# Design review: a nanobody against ribosomal protein bS6

The target is small ribosomal subunit protein bS6 from the Microgenomates group: MILFRAMRTYELVLILKNSLSEEKRKKLLESLKKTLGSLKVAKEEILGEKALAYPIKKEKSGYYYILSLEGETISLDFEKKLTVQEDILRHLVVRKK

The starting nanobody is: DVQLVESGGGLVQPGGSLRLSCAASGFISSNYVMSWFRQAPGKEREFIGAIIWGDGFTYYADSEKGRFTISRDNSKNTLYLQMNSLRPEDTAVYYCAAIPGSGTVYEDNMQYWGQGTLVTVSS

Co-folded model of the target and the binder:
Amino acid sequence: MILFRAMRTYELVLILKNSLSEEKRKKLLESLKKTLGSLKVAKEEILGEKALAYPIKKEKSGYYYILSLEGETISLDFEKKLTVQEDILRHLVVRKK
Amino acid sequence: DVQLVESGGGLVQPGGSLRLSCAASGFISSNYVMSWFRQAPGKEREFIGAIIWGDGFTYYADSEKGRFTISRDNSKNTLYLQMNSLRPEDTAVYYCAAIPGSGTVYEDNMQYWGQGTLVTVSS
Repeated sequence: MILFRAMRTYELVLILKNSLSEEKRKKLLESLKKTLGSLKVAKEEILGEKALAYPIKKEKSGYYYILSLEGETISLDFEKKLTVQEDILRHLVVRKK
Repeated sequence: DVQLVESGGGLVQPGGSLRLSCAASGFISSNYVMSWFRQAPGKEREFIGAIIWGDGFTYYADSEKGRFTISRDNSKNTLYLQMNSLRPEDTAVYYCAAIPGSGTVYEDNMQYWGQGTLVTVSS
């Protein structure tokens, strides 16, 4: 059976607690990637530490990533992990195409 | 419950500037994501940029980098879109939109939409 597949691109802006060690940030990022489902990471940019306009969860700065994602849809597991993970200060997922 | 009302649209010459406003009624918490979209005649609605209300973090679509600026005024409960160096291709109906929580911005995930304001860029 041949199905039409909608190929979409997303961009994830991810702001982690800057107080995390580099090792913990990498582990968190890898655990997020495991919940992507049908999406693939096409590009990963590390923007690093940036000051926040005001504190989030008592953090005055965050550690920024931008991930380019490709595939069909954002999985429910991925959305849930982004929302419930204590070490994620903020996220923004934008569908580009 | 949140209601959004855009204003500030109109006719402007190429190269001109225009500031759009989106007045929100109701409570906007720090984790709301507020966004601007636009739709030109015959085209799909296009994401322009977003702001996380509480911390003021902004993200812009690549095609709009450098010409458009998103800001907000907490005291007036108002989102702004400053548009500079306008081109005829910027002619569209401009919408503001909002989603509470999560920080996830999909066009089909936005919970609240304004009615839109028309921007016409023509000589």

The site centres on a target strand running from Arg90 to Lys96, with hydrophobic Leu92, Val93 and Val94 between charged ends. The binder's CDR2 meets target Arg90 and Val13, while CDR3 pairs backbones with target Val93 and reaches the helix at Glu79.

All structures and binding effects here are computed, not measured. Numbering is sequential along each chain. Mutated residues are the binder's, and their contact partners are the target's. Each candidate is built on the reference, the best design so far.

1. The first candidate has aspartate in place of Ile52, histidine in place of Asp55 and tyrosine in place of Gly103. Ile52 rests on Arg90, Asp55 forms a salt bridge with it, and Gly103 skims the strand. Computed binding goes down. No reliable pose emerges, perhaps because Arg90 loses both partners or tyrosine crowds the strand.

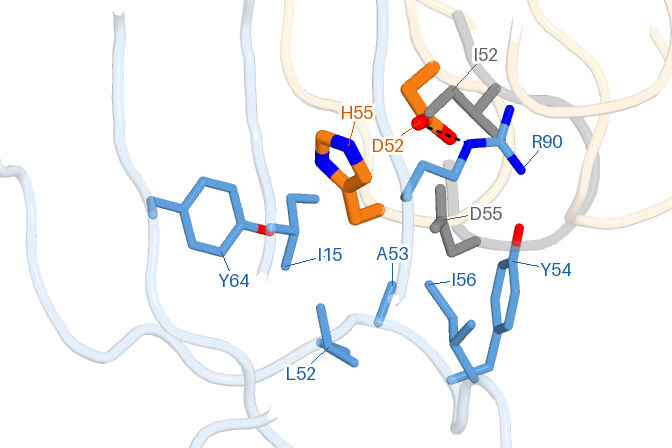
Histidine 55 and aspartate 52 near target Arg90, with old side chains gray, new ones orange and target residues blue. In every panel, a dashed line is a polar contact in that particular model; a bond that most other predictions lack is treated as absent in the text.

2. Valine goes in place of Gly54, tryptophan in place of Phe57 and serine in place of Thr104. Gly54 grazes Tyr54, Phe57 covers Val13, Ile15 and Tyr64, and Thr104 hydrogen-bonds to His91. The set is predicted to be harmless, and the reference stays. Tryptophan keeps only Val13 and serine loses the bond, suggesting the lost contacts matter little.

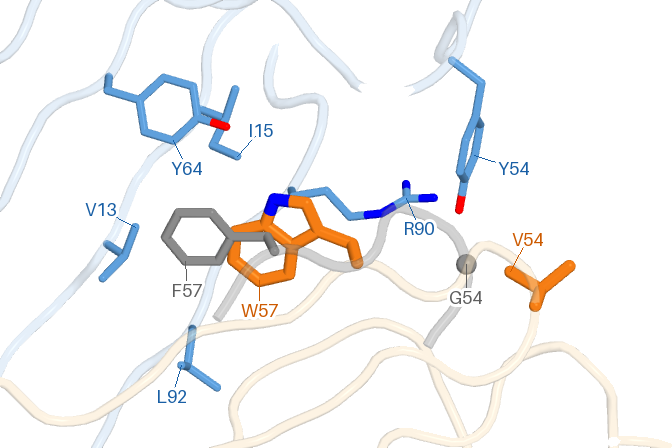
Tryptophan 57 and valine 54 near target Val13 and Tyr54.

3. This candidate puts valine in place of Phe57, isoleucine in place of Tyr106 and asparagine in place of Asp108. Phe57 covers the Val13 patch, Tyr106 contacts Tyr10, Ile74, Val93 and Glu79, and Asp108 brushes Arg95. Computed binding goes up sharply, and this becomes the reference. None of the new residues holds a steady contact, but the binder shifts, bringing its Ser30 onto target Tyr54 and adding backbone hydrogen bonds with target Lys96. Removing two aromatic rings may permit a better seating.

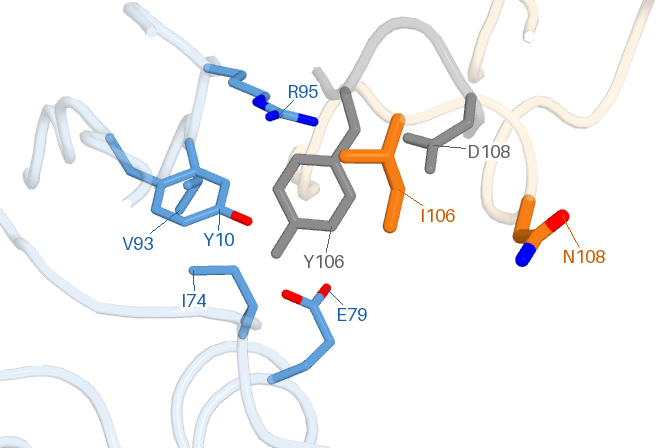
Isoleucine 106 and asparagine 108 with target Tyr10, Ile74 and Arg95.

4. Next come leucine in place of Gly54, glutamate in place of Asp55 and phenylalanine in place of Val105. The first two adjoin Tyr54, with Asp55 bridging to Arg90, while Val105 lies on Leu92 and Val94 and pairs backbones with Val93. The combination is predicted to be very harmful. It yields no dependable pose, possibly because the added bulk disrupts that pairing.

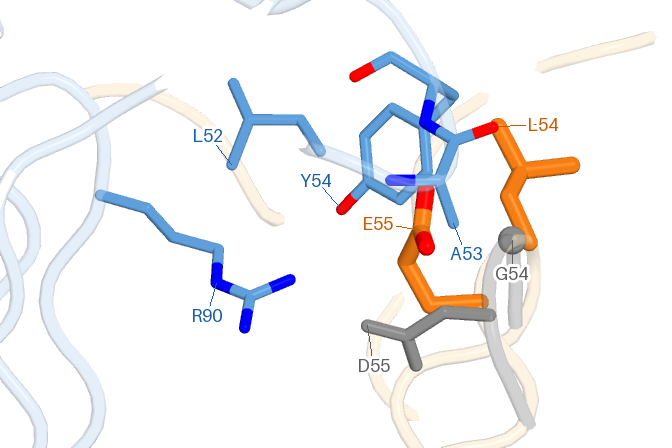
Glutamate 55 and leucine 54, overlaid on the earlier pose, near target Tyr54 and Arg90.

5. The mutations are glutamate in place of Asn31, leucine in place of Ser102 and asparagine in place of Thr104. Asn31 grazes Tyr54, while Ser102 and Thr104 hydrogen-bond to the His91 backbone and Glu79, respectively. Computed binding goes down steeply. Leucine reaches Leu89 and Arg90 and asparagine bonds to His91, but binder Gly103 loses its backbone bond there, which may outweigh those gains.

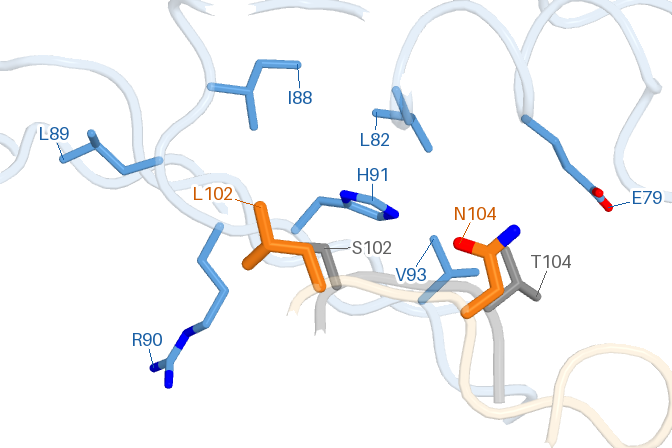
Asparagine 104 and leucine 102 near target Glu79, Leu89 and His91.

6. Glutamate stands in place of Ile52, valine in place of Tyr59 and lysine in place of Thr104. Ile52 touches Tyr54 and Arg90, Tyr59 spans Val13, Leu92 and Val94, and Thr104 meets Glu79 and Val93. Computed binding falls a long way, with no convincing pose. Although the new charges complement Arg90 and Glu79, they probably cannot replace hydrophobic packing.

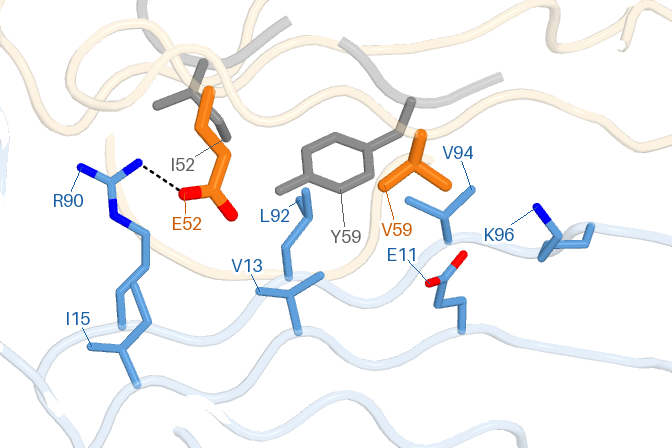
Valine 59 and glutamate 52 near target Val13, Arg90 and Leu92.

7. CDR2 receives tryptophan in place of Ile52, threonine in place of Gly54 and tyrosine in place of Asp55, all beside target Tyr54 or Arg90. This is predicted to be strongly harmful. No settled pose results, plausibly because three larger residues crowd the loop while the salt bridge disappears.

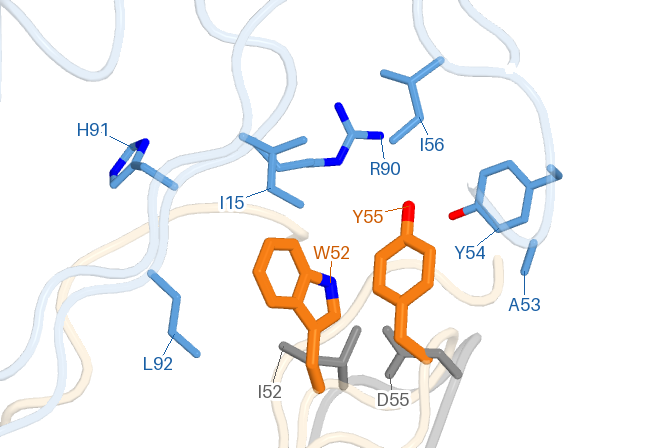
Tryptophan 52 and tyrosine 55 near target Tyr54 and Arg90.

8. This candidate has phenylalanine in place of Ile52, isoleucine in place of Thr104 and tyrosine in place of Asn109. Ile52 meets Tyr54 and Arg90, Thr104 meets Glu79 and Val93, and Asn109 has no stable partner. Computed binding goes up, making this the reference. In a shifted pose, Phe52 covers Arg90 and Leu92, Ile104 adds Leu82, and Tyr109 lies against Ile74 and Glu79. Binder Ile106 now reaches target Tyr10 and Ile74. Broader hydrophobic contact is the likely benefit, though no single mutation can be credited.

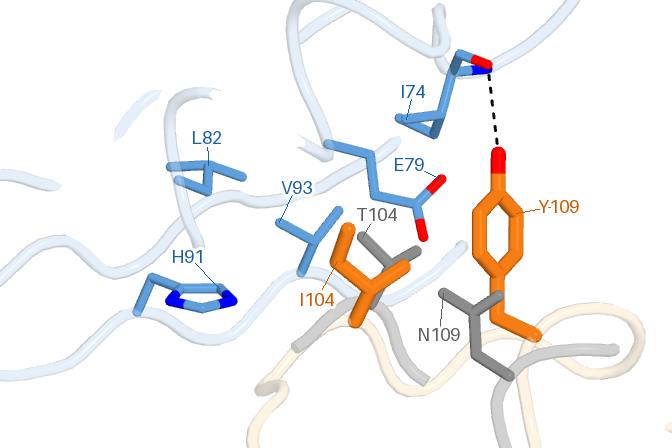
Isoleucine 104 and tyrosine 109 near target Ile74, Glu79 and Leu82.

9. CDR3 takes alanine in place of Ser102, threonine in place of Ile106 and arginine in place of Tyr109. Ser102 brushes Thr83 and His91, Ile106 nestles among Tyr10, Ile74, Val93 and Val94, and Tyr109 meets Ile74 and Glu79. Computed binding drops sharply. Arginine forms a salt bridge with Glu79, but threonine leaves the hydrophobic patch, probably the greater effect.

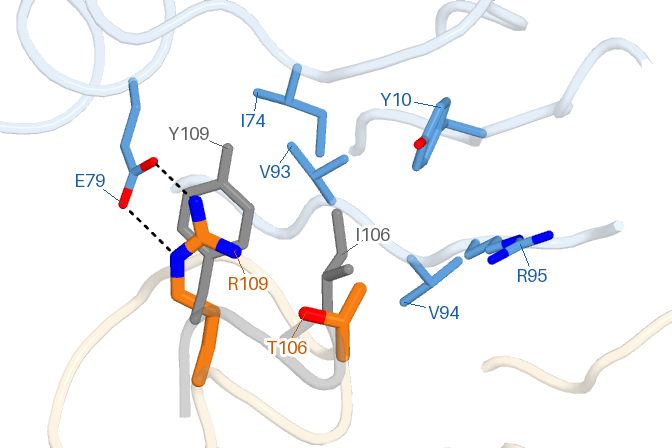
Threonine 106 and arginine 109 with target Tyr10, Ile74 and Glu79.

10. Methionine goes in place of Phe52, valine in place of Tyr59 and arginine in place of Tyr109. These rings cover Arg90, Val13 and Ile74, respectively, and Tyr59 also hydrogen-bonds to Glu11. The set is predicted to be very harmful. Methionine keeps its partners and arginine pairs with Glu79, but valine reaches only Val94. The pose shifts and binder Asp55 loses Arg90, which likely compounds the thinner packing.

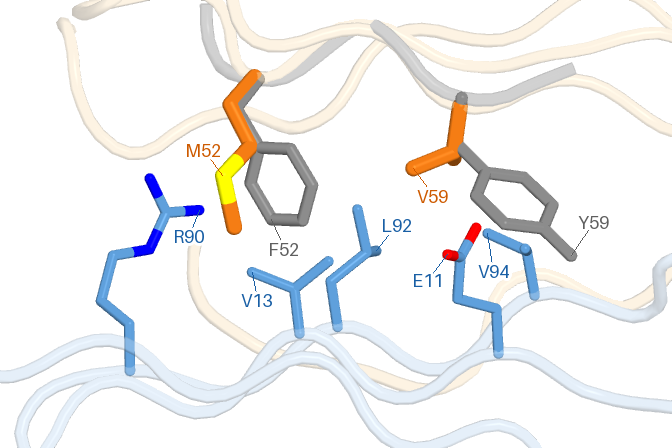
Valine 59 and methionine 52 near target Val94 and Arg90, with the old binder overlaid on the new pose.

11. Here valine is in place of Ile106, alanine in place of Tyr109 and leucine in place of Met110. Ile106 and Tyr109 share Ile74, while Met110 has no lasting contact. Computed binding goes far down. No trustworthy pose remains, perhaps because two side chains covering the same patch shrink together.

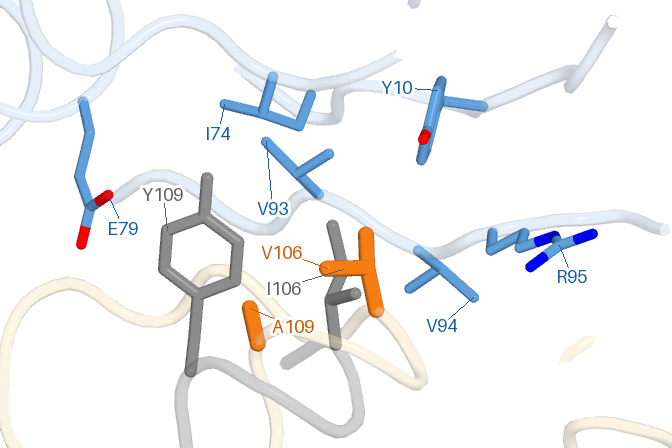
Valine 106 and alanine 109 with target Tyr10 and Ile74.

12. The mutations are glutamine in place of Ser102, methionine in place of Gly103 and tyrosine in place of Ile104. Ser102 grazes His91, Gly103 makes backbone bonds to His91 and Val93, and Ile104 sits among Glu79, Leu82 and Val93. The predicted harm is large, and the pose is uncertain. This stretch probably lies too close to the target for so much bulk.

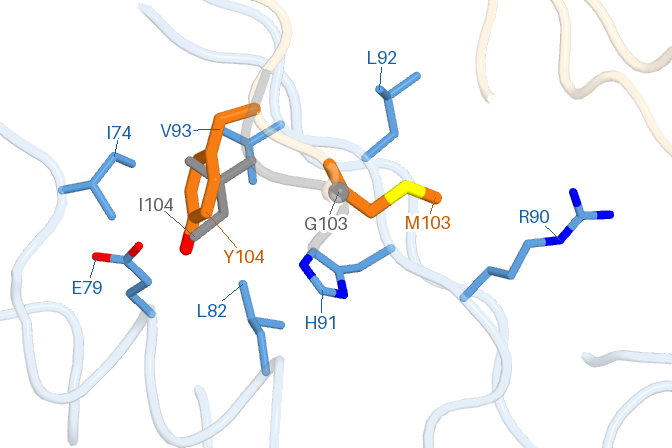
Tyrosine 104 and methionine 103 near target Leu82, His91 and Val93.

13. Asparagine comes in place of Tyr59, glutamate in place of Gly103 and leucine in place of Ile104. All three originals touch the central strand, Tyr59 at Leu92 and Val94 and the others at Val93. Computed binding goes down heavily, leaving no credible pose. Losing the ring and forcing a charge against the strand could both contribute.

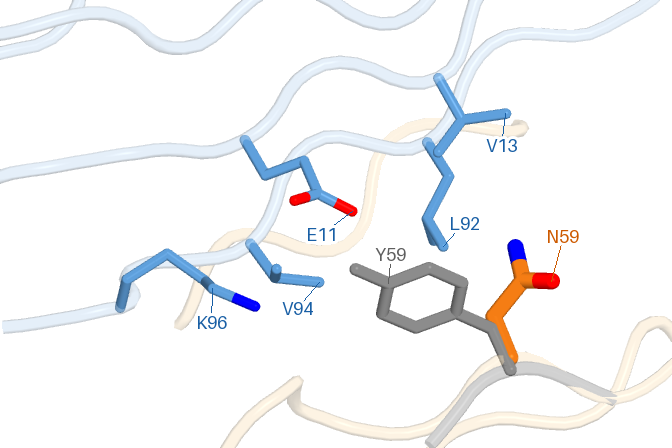
Asparagine 59, overlaid on the earlier pose, near target Glu11, Val13 and Val94.

14. This candidate puts tyrosine in place of Phe52, glutamate in place of Asp55 and alanine in place of Gly103. The first two hold Arg90, and Gly103 bonds to His91 and Val93. These mutations are predicted to be very harmful. Tyrosine trades Leu92 for a bond to the His91 backbone, glutamate keeps the salt bridge, and alanine keeps only the Val93 bond while pressing on His91 and Leu92. Such modest changes do not readily explain the loss.

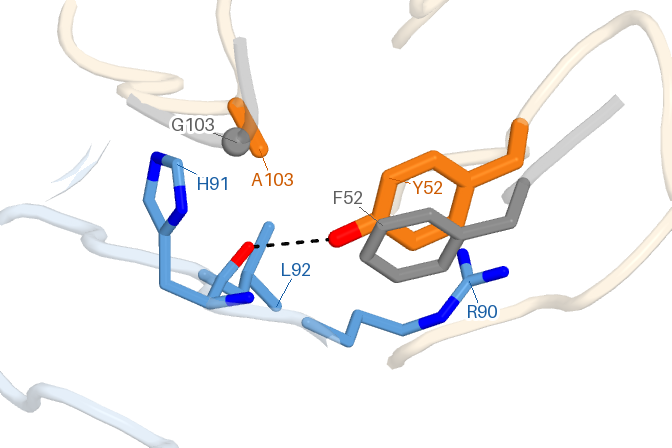
Alanine 103 and tyrosine 52 near target Arg90, His91 and Leu92.

15. Leucine goes in place of Pro100, asparagine in place of Gly101 and alanine in place of Tyr109. Pro100 has no steady partner, Gly101 skims Thr83, and Tyr109 contacts Ile74 and Glu79. Computed binding is about level, so the reference stays. Positions 100 and 101 remain peripheral and alanine loses the tyrosine's contacts, suggesting that those are dispensable here.

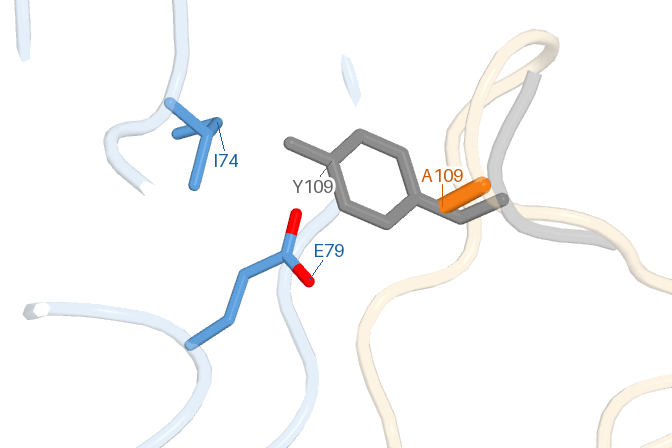
Alanine 109 with target Ile74 and Glu79.

16. Aspartate stands in place of Phe52, isoleucine in place of Val57 and tyrosine in place of Ile106. Phe52 covers Arg90 and Leu92, Val57 brushes Ala53 and Arg90, and Ile106 fills the Tyr10 patch. Computed binding goes down sharply. In a shifted pose, Asp52 takes over the Arg90 salt bridge from binder Asp55, and tyrosine turns to Arg8 and Arg95. Polar contacts seem a poor exchange for the lost packing.

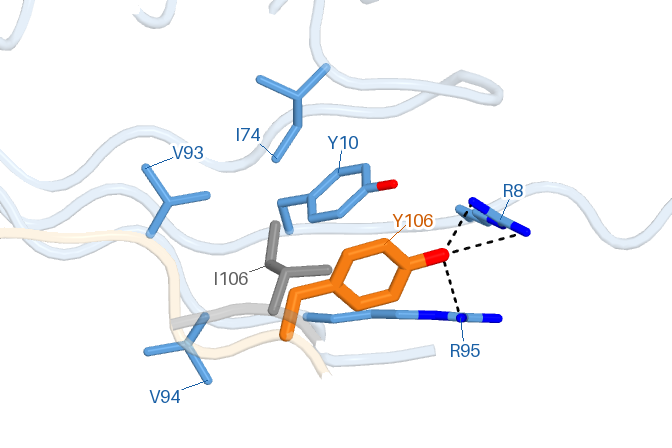
Tyrosine 106 with target Arg8, Tyr10 and Arg95.

17. The mutations are valine in place of Ala50, aspartate in place of Gly101 and glutamine in place of Ser102. Ala50 lightly touches Leu92, and the other two graze Thr83. The set is predicted to be harmful. Valine settles against Leu92 and the others stay marginal, but binder Ile106 loses Val93, a possible cause.

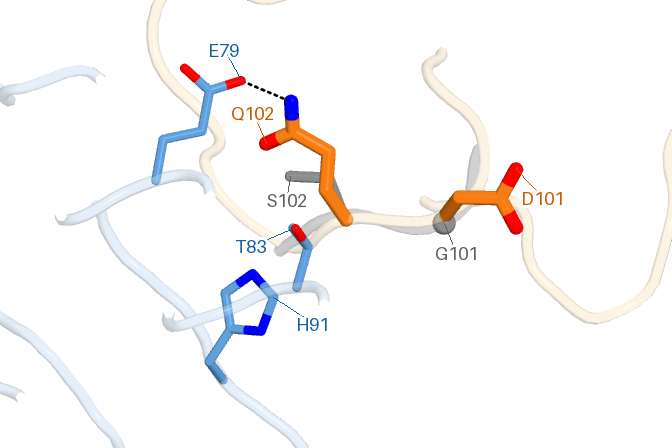
Glutamine 102 and aspartate 101 near target Glu79, Thr83 and His91.

The best design is candidate 8, with computed binding far above the start. It carries Phe52, Val57, Ile104, Ile106, Asn108 and Tyr109: DVQLVESGGGLVQPGGSLRLSCAASGFISSNYVMSWFRQAPGKEREFIGAIFWGDGVTYYADSEKGRFTISRDNSKNTLYLQMNSLRPEDTAVYYCAAIPGSGIVIENYMQYWGQGTLVTVSS

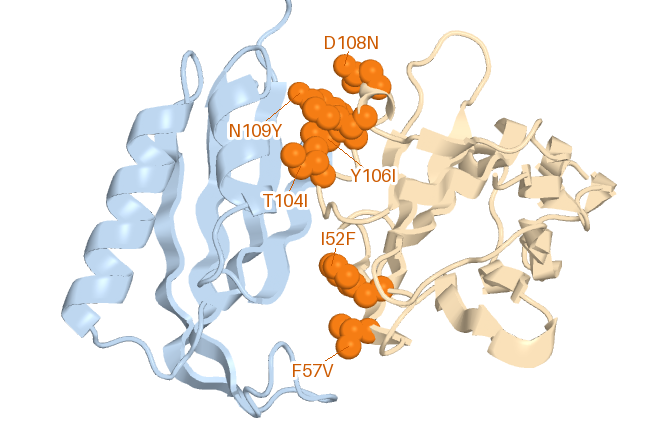
The final complex, with the target pale blue, the binder pale orange and side chains that differ from the start as orange spheres.

The predictions favor a binder that pairs backbones with target Val93 through Gly103 and Val105, flanked by medium-sized hydrophobic side chains: Ile104 toward target Leu82, and Ile106 toward target Tyr10 and Ile74. In CDR2, they favor a hydrophobic residue such as Phe52 against target Arg90, Asp55 for the salt bridge, and Tyr59 across target Val13, Leu92 and Val94. In the framework, Phe47 covers target Val94, while Glu44 and Asp62 pair with target Arg95 and Lys96.

Binder positions 57, 100 and 109 appear more forgiving. Because mutations came in groups, each preference is an inference. The predictions argue against any side chain at 103, acidic residues at 52, small residues at 59, and trading hydrophobic packing for new salt bridges.